Researcher: The target is the valyl-tRNA synthetase tRNA-binding arm domain-containing protein from Aphanomyces astaci.

Target sequence: MVYVVWMPLRATANTSERLDAELSRLMKRLAKAEKTKASLDAKVADPLYTTRVPVEIQAQDAERIQDAAVEIATLTDSTTTLCTLKVQLTTKST

Starting nanobody, numbered sequentially rather than by an antibody scheme: EVQLAESGGGLVEPGGSLRLSCAASGRTSGIYFYGWGRQAPGKQRELVATISRDGTAAYVDSVKGRFTISRDNAKNTVYLQMNSLKPEDTAVYYCNAKYINADGDPEDSWGQGTQVTVSS

Predicted starting complex, target first:
């Protein structure tokens, strides 16, 4: 199928495919953010971290951890919302 | 990567209840959503309920108030409590998991299904 057809905002095959694609994209971003945060959390959990790591790097790591935490929270909410919407649009079609 | 095994289907009279179970194994730490789908004869499979990692559930209108999805993270198990069953609920019920695979890509896994028959 090479043409896009205008469709109403109901759970159609095209709408469902778009929601699936967006959900998949956001899940990939969420997983990446969680991996980044887990790596940073492990780094700062080292008992020698505060003595071995320069203070300015410690500040950068703290900022990166906070940024990742915010992204994780945002993406968790967005992926849950998309999953809920997908089910609700399926309901309107049946 | 993620394997799903459903159980709990059977034959039940209208108005009856069944509880489906789905055991997940494999890379279960990467699962972001569980769900239940169903496929009636001659119809396409439809998603009927989902639950997120934080326990947020969503349902299609035809099962709201009658079906409840829940999860037990310690057991990697998801449940579907089905009450007030109707003949229209007759279908093969499939467990679903949406997860991130080893390559970092989103993937769906489906079980082999369990038959639910609601008949007088």
């Amino acid at each position: 199928m090479v043409y896009v057809v205008w469709m109403p905002l109901r759970a159609t095959a095209n709408t469902s495919e778009r929601l699936d694609a967006e959900l998949s994209r956001l899940m990939k971003r969420l997983a990446k953010a969680e991996k980044t945060k887990a790596s940073l959390d492990a780094k700062v959990a080292d008992p020698l971290y505060t003595t071995r790591v320069p203070v300015e790097i410690q500040a950068q790591d703290a900022e990166r951890i906070q940024d990742a935490a915010v992204e994780i929270a945002t993406l968790t909410d967005s992926t849950t919302t998309l999953c809920t919407l997908k089910v609700q649009l399926t309901t309107k079609s049946t | 990567e993620v394997q799903l095994a459903e159980s709990g289907g059977g034959l039940v009279e209208p108005g009856g209840s069944l509880r489906l179970s789905c055991a997940a194994s494999g890379r279960t730490s990467g699962i972001y959503f569980y769900g239940w789908g169903r496929q009636a004869p001659g119809k396409q499979r439809e998603l009927v309920a989902t639950i997120s990692r934080d326990g947020t559930a969503a349902y299609v209108d035809s099962v709201k108030g009658r079906f409840t999805i829940s999860r037990d993270n310690a057991k990697n198990t998801v449940y579907l409590q089905m009450n007030s069953l109707k003949p229209e609920d007759t279908a093969v019920y499939y467990c679903n998991a949406k997860y991130i695979n080893a390559d970092g890509d989103p993937e769906d896994s489906w079980g082999q299904g369990t038959q639910v028959t609601v008949s007088s």

Modeller: All structures and binding outcomes here are computer predictions, not measurements.

Researcher: True or false: with p.Ala58Val + p.Gly104Ser, the nanobody no longer binds as well as the starting design.

Modeller: True, predicted binding is far worse. The binder's Ala58, in CDR2, rests against target Thr84 and Val87, while Gly104 in CDR3 grazes target Lys28. The variant has no reliable placement. Branched valine may crowd the target helix, but neither swap is tested alone.

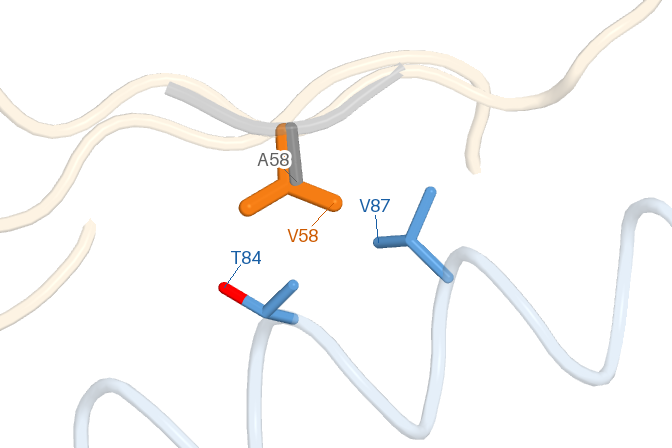
The p.Ala58Val swap overlaid on the earlier pose, with the old side chain gray, the new one orange, and target Thr84 and Val87 blue. Each close-up shows one of several predicted models, with close polar atoms joined by dashes; the description keeps to bonds found in a majority of the models.

Researcher: With p.Arg53Leu, would the binder hold the target more firmly?

Modeller: No, far less firmly, the prediction says. Arg53 in CDR2 forms a salt bridge with target Glu34. Uncharged leucine cannot replace that pairing, which probably explains why no convincing complex emerges.

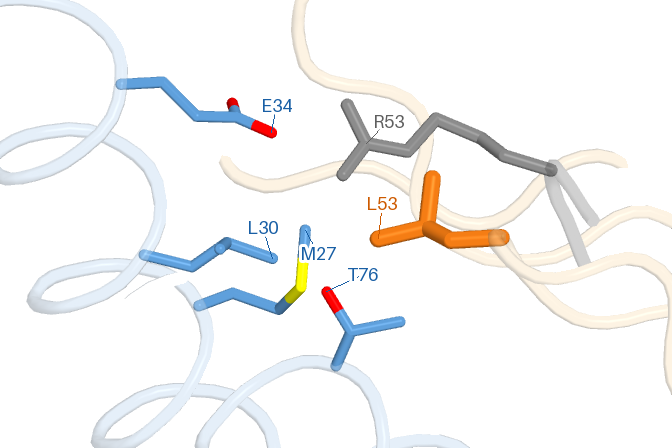
The p.Arg53Leu swap, with target Met27, Leu30, Glu34 and Thr76.

Researcher: Does p.Asp105Gly do anything to binding at all?

Modeller: Yes, it weakens predicted binding. Asp105 in CDR3 makes a salt bridge with target Lys28, whereas glycine keeps no lasting contact. The missing charge is the likely cost, perhaps along with a floppier loop.

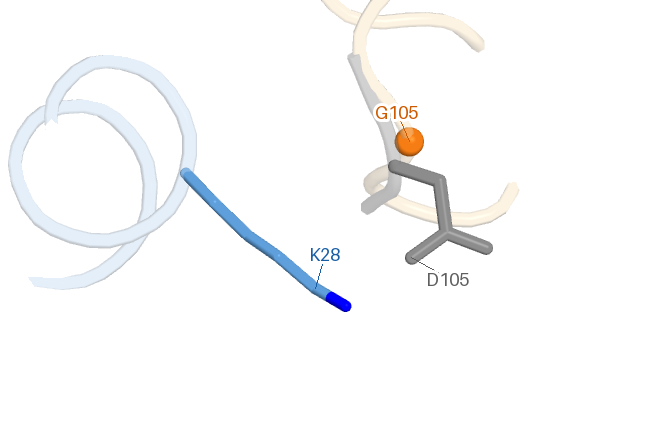
The p.Asp105Gly swap, with target Lys28.

Researcher: Should the p.Thr50Asp + p.Tyr99Trp variant bind worse than the running best?

Modeller: Yes, it is expected to bind far worse. Thr50 in CDR2 lies against target Cys83 and Val87, and Tyr99 in CDR3 only brushes target Met27. The variant's position is uncertain. Burying aspartate's charge on a nonpolar patch could be costly, though the bulkier tryptophan may contribute.

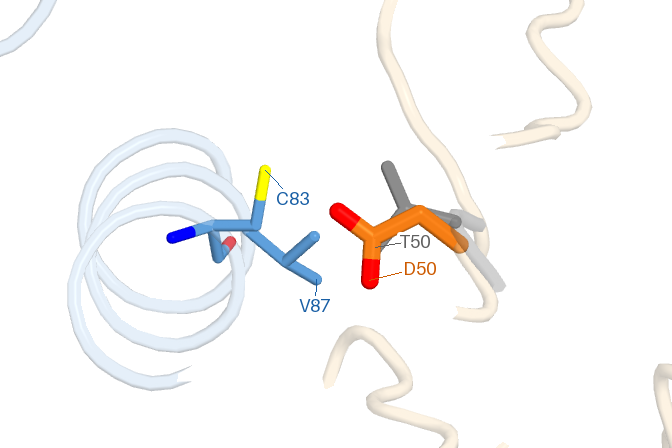
The p.Thr50Asp swap, with target Cys83 and Val87.

Researcher: Tell me whether p.Phe33Asn + p.Pro106Tyr leaves binding better or worse.

Modeller: Far worse, as modelled. Phe33 in CDR1 covers target Met27, Thr79, Thr80 and Cys83, while Pro106 in CDR3 meets target Ser24, Met27 and Lys28. No dependable pose remains. Asparagine gives up a broad hydrophobic face and tyrosine removes proline's rigidity, so either could be responsible.

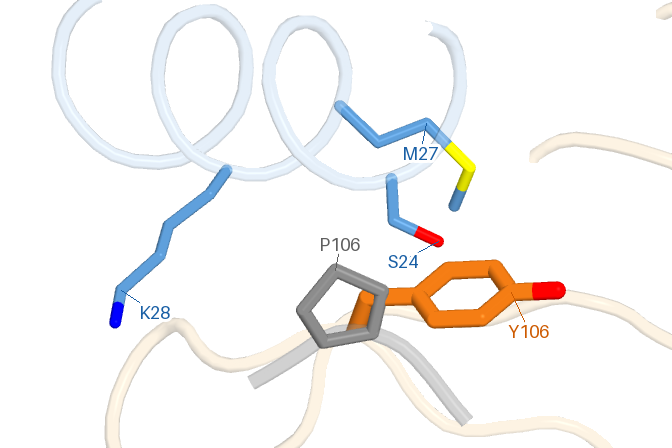
The p.Pro106Tyr swap overlaid on the earlier pose, with target Ser24, Met27 and Lys28.

Researcher: Would p.Tyr32Leu + p.Ala58Met be a step backward?

Modeller: Yes, computed binding worsens sharply. Tyr32 in CDR1 lies across target Met27, Leu30, Ala31 and Glu34, and hydrogen-bonds to that glutamate. Leucine cannot make this bond, and methionine may overfill the space at binder position 58. Both are inferences, since the variant cannot be placed reliably.

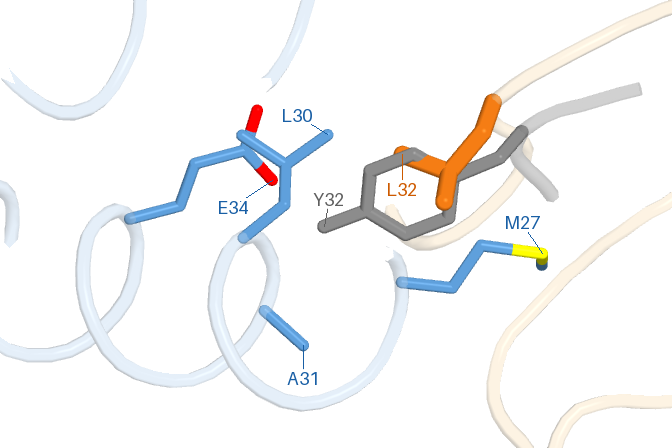
The p.Tyr32Leu swap, with target Met27, Leu30, Ala31 and Glu34.

Researcher: True or false: with p.Phe33Asn + p.Asp105Glu, the binder falls short of the running best.

Modeller: True, it is predicted to bind much less well, with no trustworthy pose. Glutamate preserves the charge that pairs with target Lys28, so suspicion falls on losing the binder's Phe33 ring. Still, the longer acid might also misalign the salt bridge.

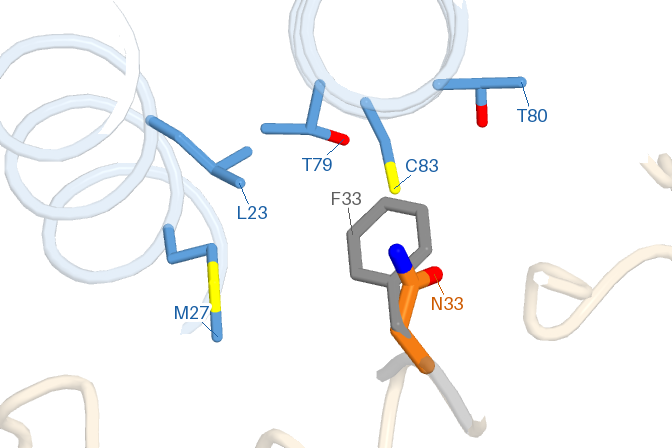
The p.Phe33Asn swap overlaid on the earlier pose, with target Leu23, Met27, Thr79, Thr80 and Cys83.

Researcher: Would p.Phe33Trp + p.Tyr59Lys give a firmer hold?

Modeller: No, the modelled hold is far weaker. Of Phe33's target partners, tryptophan retains only Cys83. In CDR2, Tyr59 skims target Val87 and Thr91, and lysine skims only Val87. The larger ring seems to fit poorly, although the lysine's effect cannot be separated out.

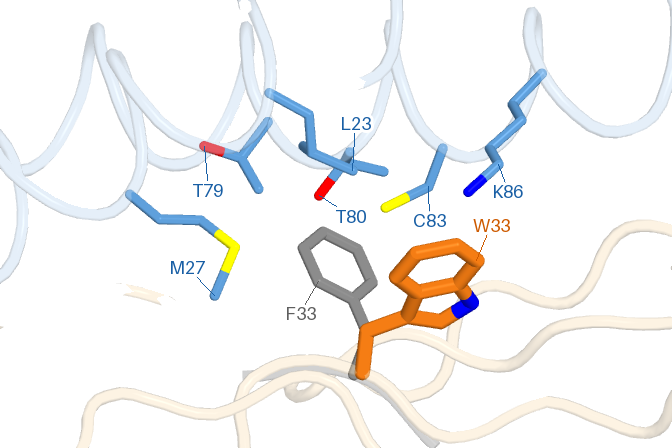
The p.Phe33Trp swap, with target Leu23, Met27, Thr79, Thr80, Cys83 and Lys86.

Researcher: Does p.Tyr32Lys + p.Lys98Met affect binding at all?

Modeller: Yes, it greatly weakens predicted binding. Lys98 in CDR3 leans on target Leu23 and Met27 beforehand, and the variant has no clear binding arrangement. Lysine at binder position 32 might seem to suit target Glu34, but it sacrifices the ring's packing. This pair alone cannot show which swap matters.

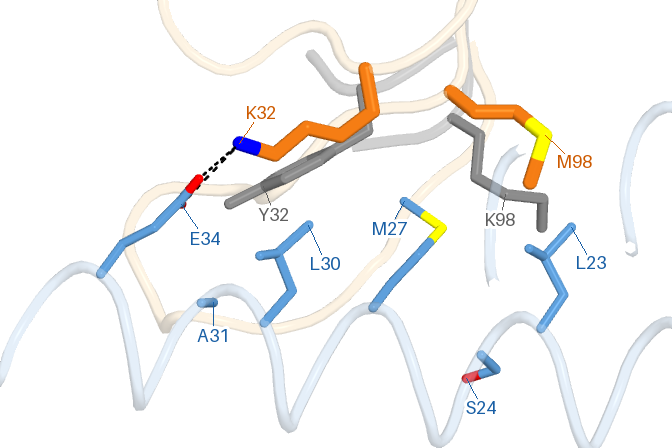
The p.Tyr32Lys + p.Lys98Met swaps, with target Leu23, Ser24, Met27, Leu30, Ala31 and Glu34.

Researcher: In deciding what to keep, should we expect p.Ile100Val to bind worse than the running best?

Modeller: No, it is expected to bind better. At this CDR3 position, both isoleucine and valine sit against target Met27 and Ala31, so the contacts do not explain the gain. Valine is still branched and hydrophobic, and being smaller it may settle more easily. This variant becomes the running best.

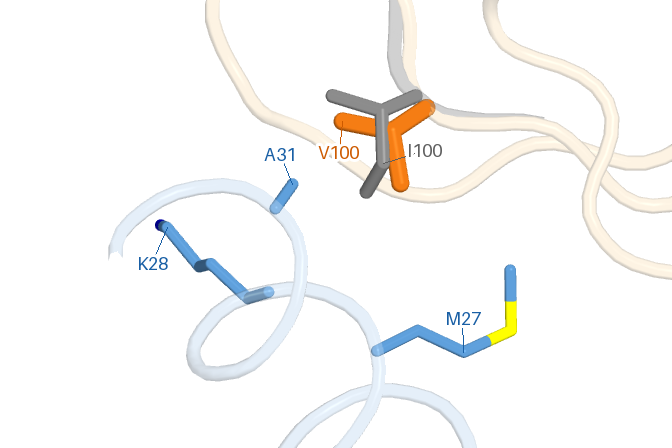
The p.Ile100Val swap, with target Met27, Lys28 and Ala31.

Researcher: Tell me whether adding p.Tyr32Ala + p.Ala58His makes binding better or worse.

Modeller: Much worse in the prediction, which yields no credible complex. Alanine strips away the binder's Tyr32 ring and its hydrogen bond to target Glu34. Histidine adds bulk where binder Ala58 touches target Thr84. Either might disrupt the fit.

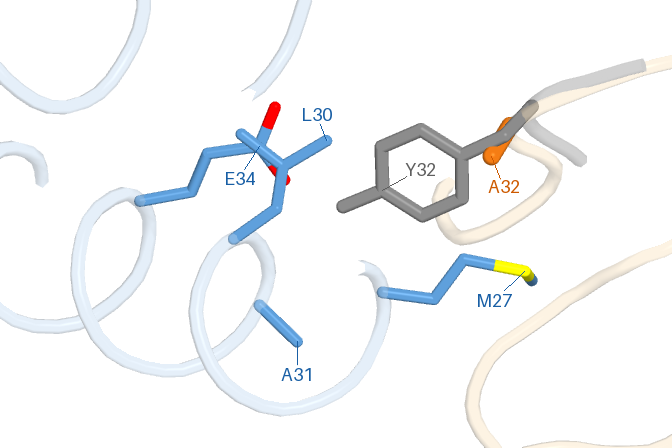
The p.Tyr32Ala swap, with target Met27, Leu30, Ala31 and Glu34.

Researcher: Would p.Asp54Glu + p.Lys98Met be a step backward?

Modeller: No, a predicted step forward. Asp54 in CDR2 has no stable target contact, while glutamate just reaches target Thr76 and Thr80. In the running best, binder Lys98 touches target Leu23 but sits near target Lys86, another positive charge. Methionine is neutral and nestles against target Cys83.

Relief of that repulsion is a plausible reason, though neither swap is isolated. The gain comes despite framework Asp61 losing its packing and backbone hydrogen bond with target Thr91. It also suggests that p.Tyr32Lys was the trouble in the earlier pairing with p.Lys98Met. Both new swaps join p.Ile100Val in the running best.

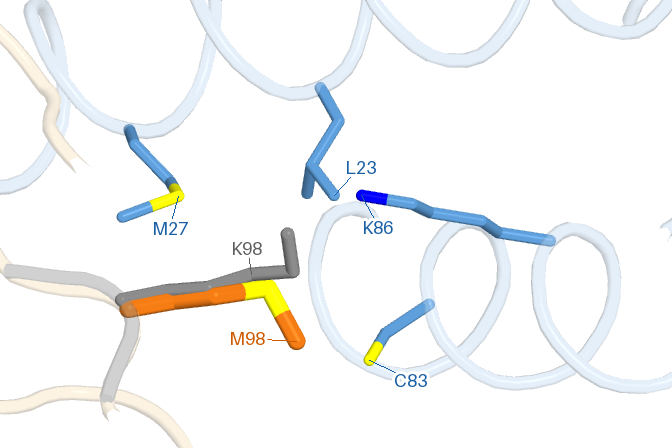
The p.Lys98Met swap, with target Leu23, Met27, Cys83 and Lys86.

Researcher: True or false: with p.Tyr32Phe, the binder no longer matches the running best.

Modeller: True, it is predicted to bind less well. Phenylalanine still covers target Met27, Leu30 and Ala31, but loses both the contact and the hydrogen bond with Glu34. Only the hydroxyl is removed, so that group appears useful in its own right.

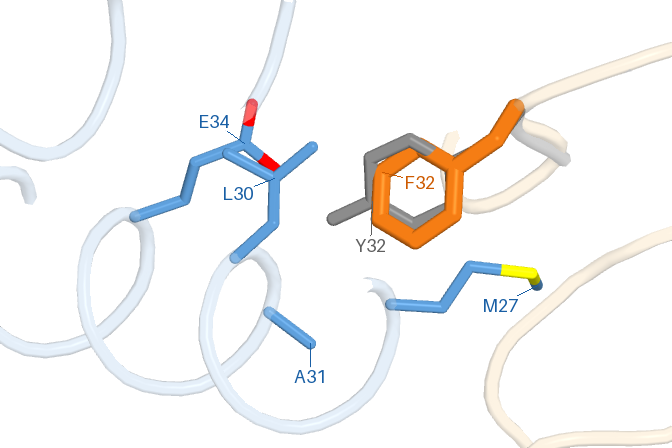
The p.Tyr32Phe swap, with target Met27, Leu30, Ala31 and Glu34.

Researcher: With p.Val100Met instead, would the binder hold on more firmly?

Modeller: No, less firmly, as computed. Methionine keeps target Met27 and Ala31 and adds Lys28. Meanwhile, binder Met98 shifts from target Cys83 to Leu23 and Met27. The longer side chain may disturb neighbouring packing, so touching more of the target need not help.

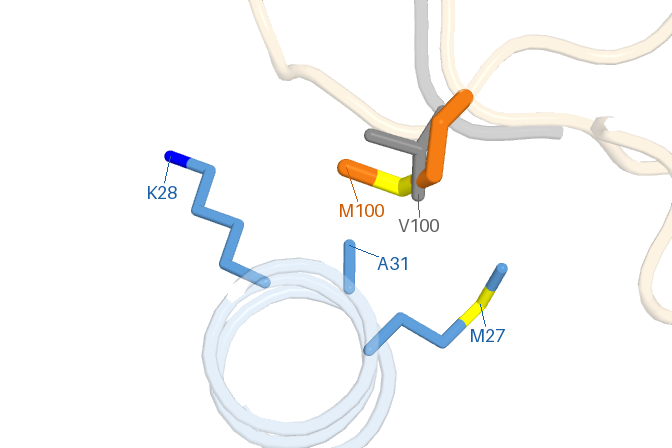
The p.Val100Met swap, with target Met27, Lys28 and Ala31.

Researcher: Does p.Ala58His do anything by itself?

Modeller: Yes, it severely weakens modelled binding. Histidine touches target Thr84 just as alanine does, so the contacts leave the loss unexplained. Limited room is a reasonable guess, consistent with the paired variants carrying valine, methionine or histidine here.

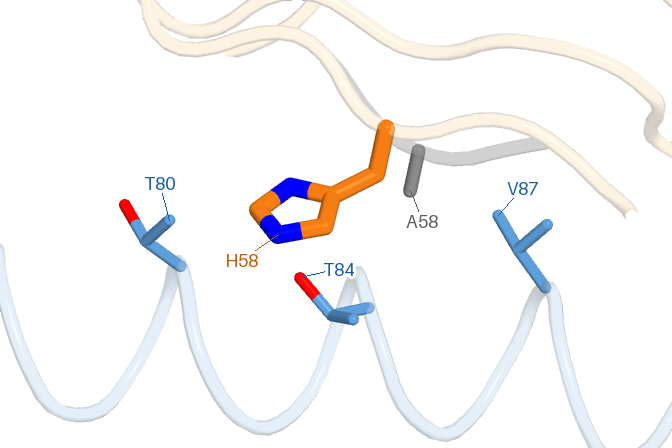
The p.Ala58His swap, with target Thr80, Thr84 and Val87.

Researcher: Should the p.Phe33His + p.Val100Ala variant bind worse than the running best?

Modeller: Yes, far worse by prediction, and its placement is unresolved. In the running best, Phe33 presses on target Thr79, Thr80 and Cys83, and Val100 on target Met27 and Ala31. Histidine is more polar and alanine smaller, so both could erode hydrophobic packing. Neither is kept.

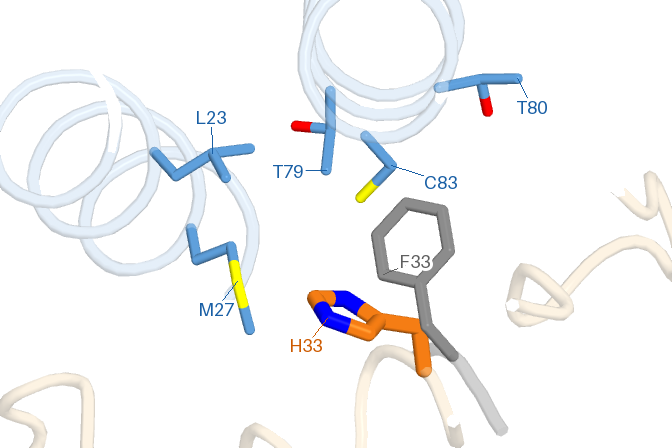
The p.Phe33His swap, with target Leu23, Met27, Thr79, Thr80 and Cys83.

Researcher: Which design is best overall?

Modeller: The one carrying p.Asp54Glu + p.Lys98Met + p.Ile100Val. It is predicted to bind better than the start, with a confidently modelled interface.

Final sequence: EVQLAESGGGLVEPGGSLRLSCAASGRTSGIYFYGWGRQAPGKQRELVATISREGTAAYVDSVKGRFTISRDNAKNTVYLQMNSLKPEDTAVYYCNAMYVNADGDPEDSWGQGTQVTVSS

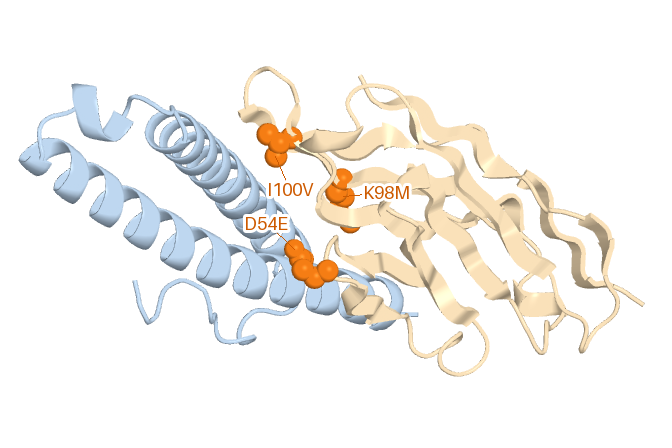
The final complex, with the target pale blue, the binder pale orange, and the side chains changed by p.Asp54Glu + p.Lys98Met + p.Ile100Val as orange spheres.

Researcher: What does this target want from a binder?

Modeller: The predictions favor closely fitted nonpolar packing on its helices, around target Met27, Ala31 and Cys83, flanked by matched charges. On the binder, that means tyrosine at 32, whose hydroxyl reaches target Glu34, and probably phenylalanine at 33, although every replacement there comes with another swap. Binder Arg53 and Asp105 supply the salt bridges to target Glu34 and Lys28, respectively.

They also favor compact binder side chains at 58 and 100, namely alanine and valine, and neutral Met98 together with Glu54. The binder's Thr50 and Pro106 add packing, though their individual importance is untested. The changes to avoid are breaking either salt bridge, removing the hydroxyl at 32, adding bulk at 58 or 100 and, more tentatively, placing a charge against the nonpolar patch or a positive side chain near target Lys86.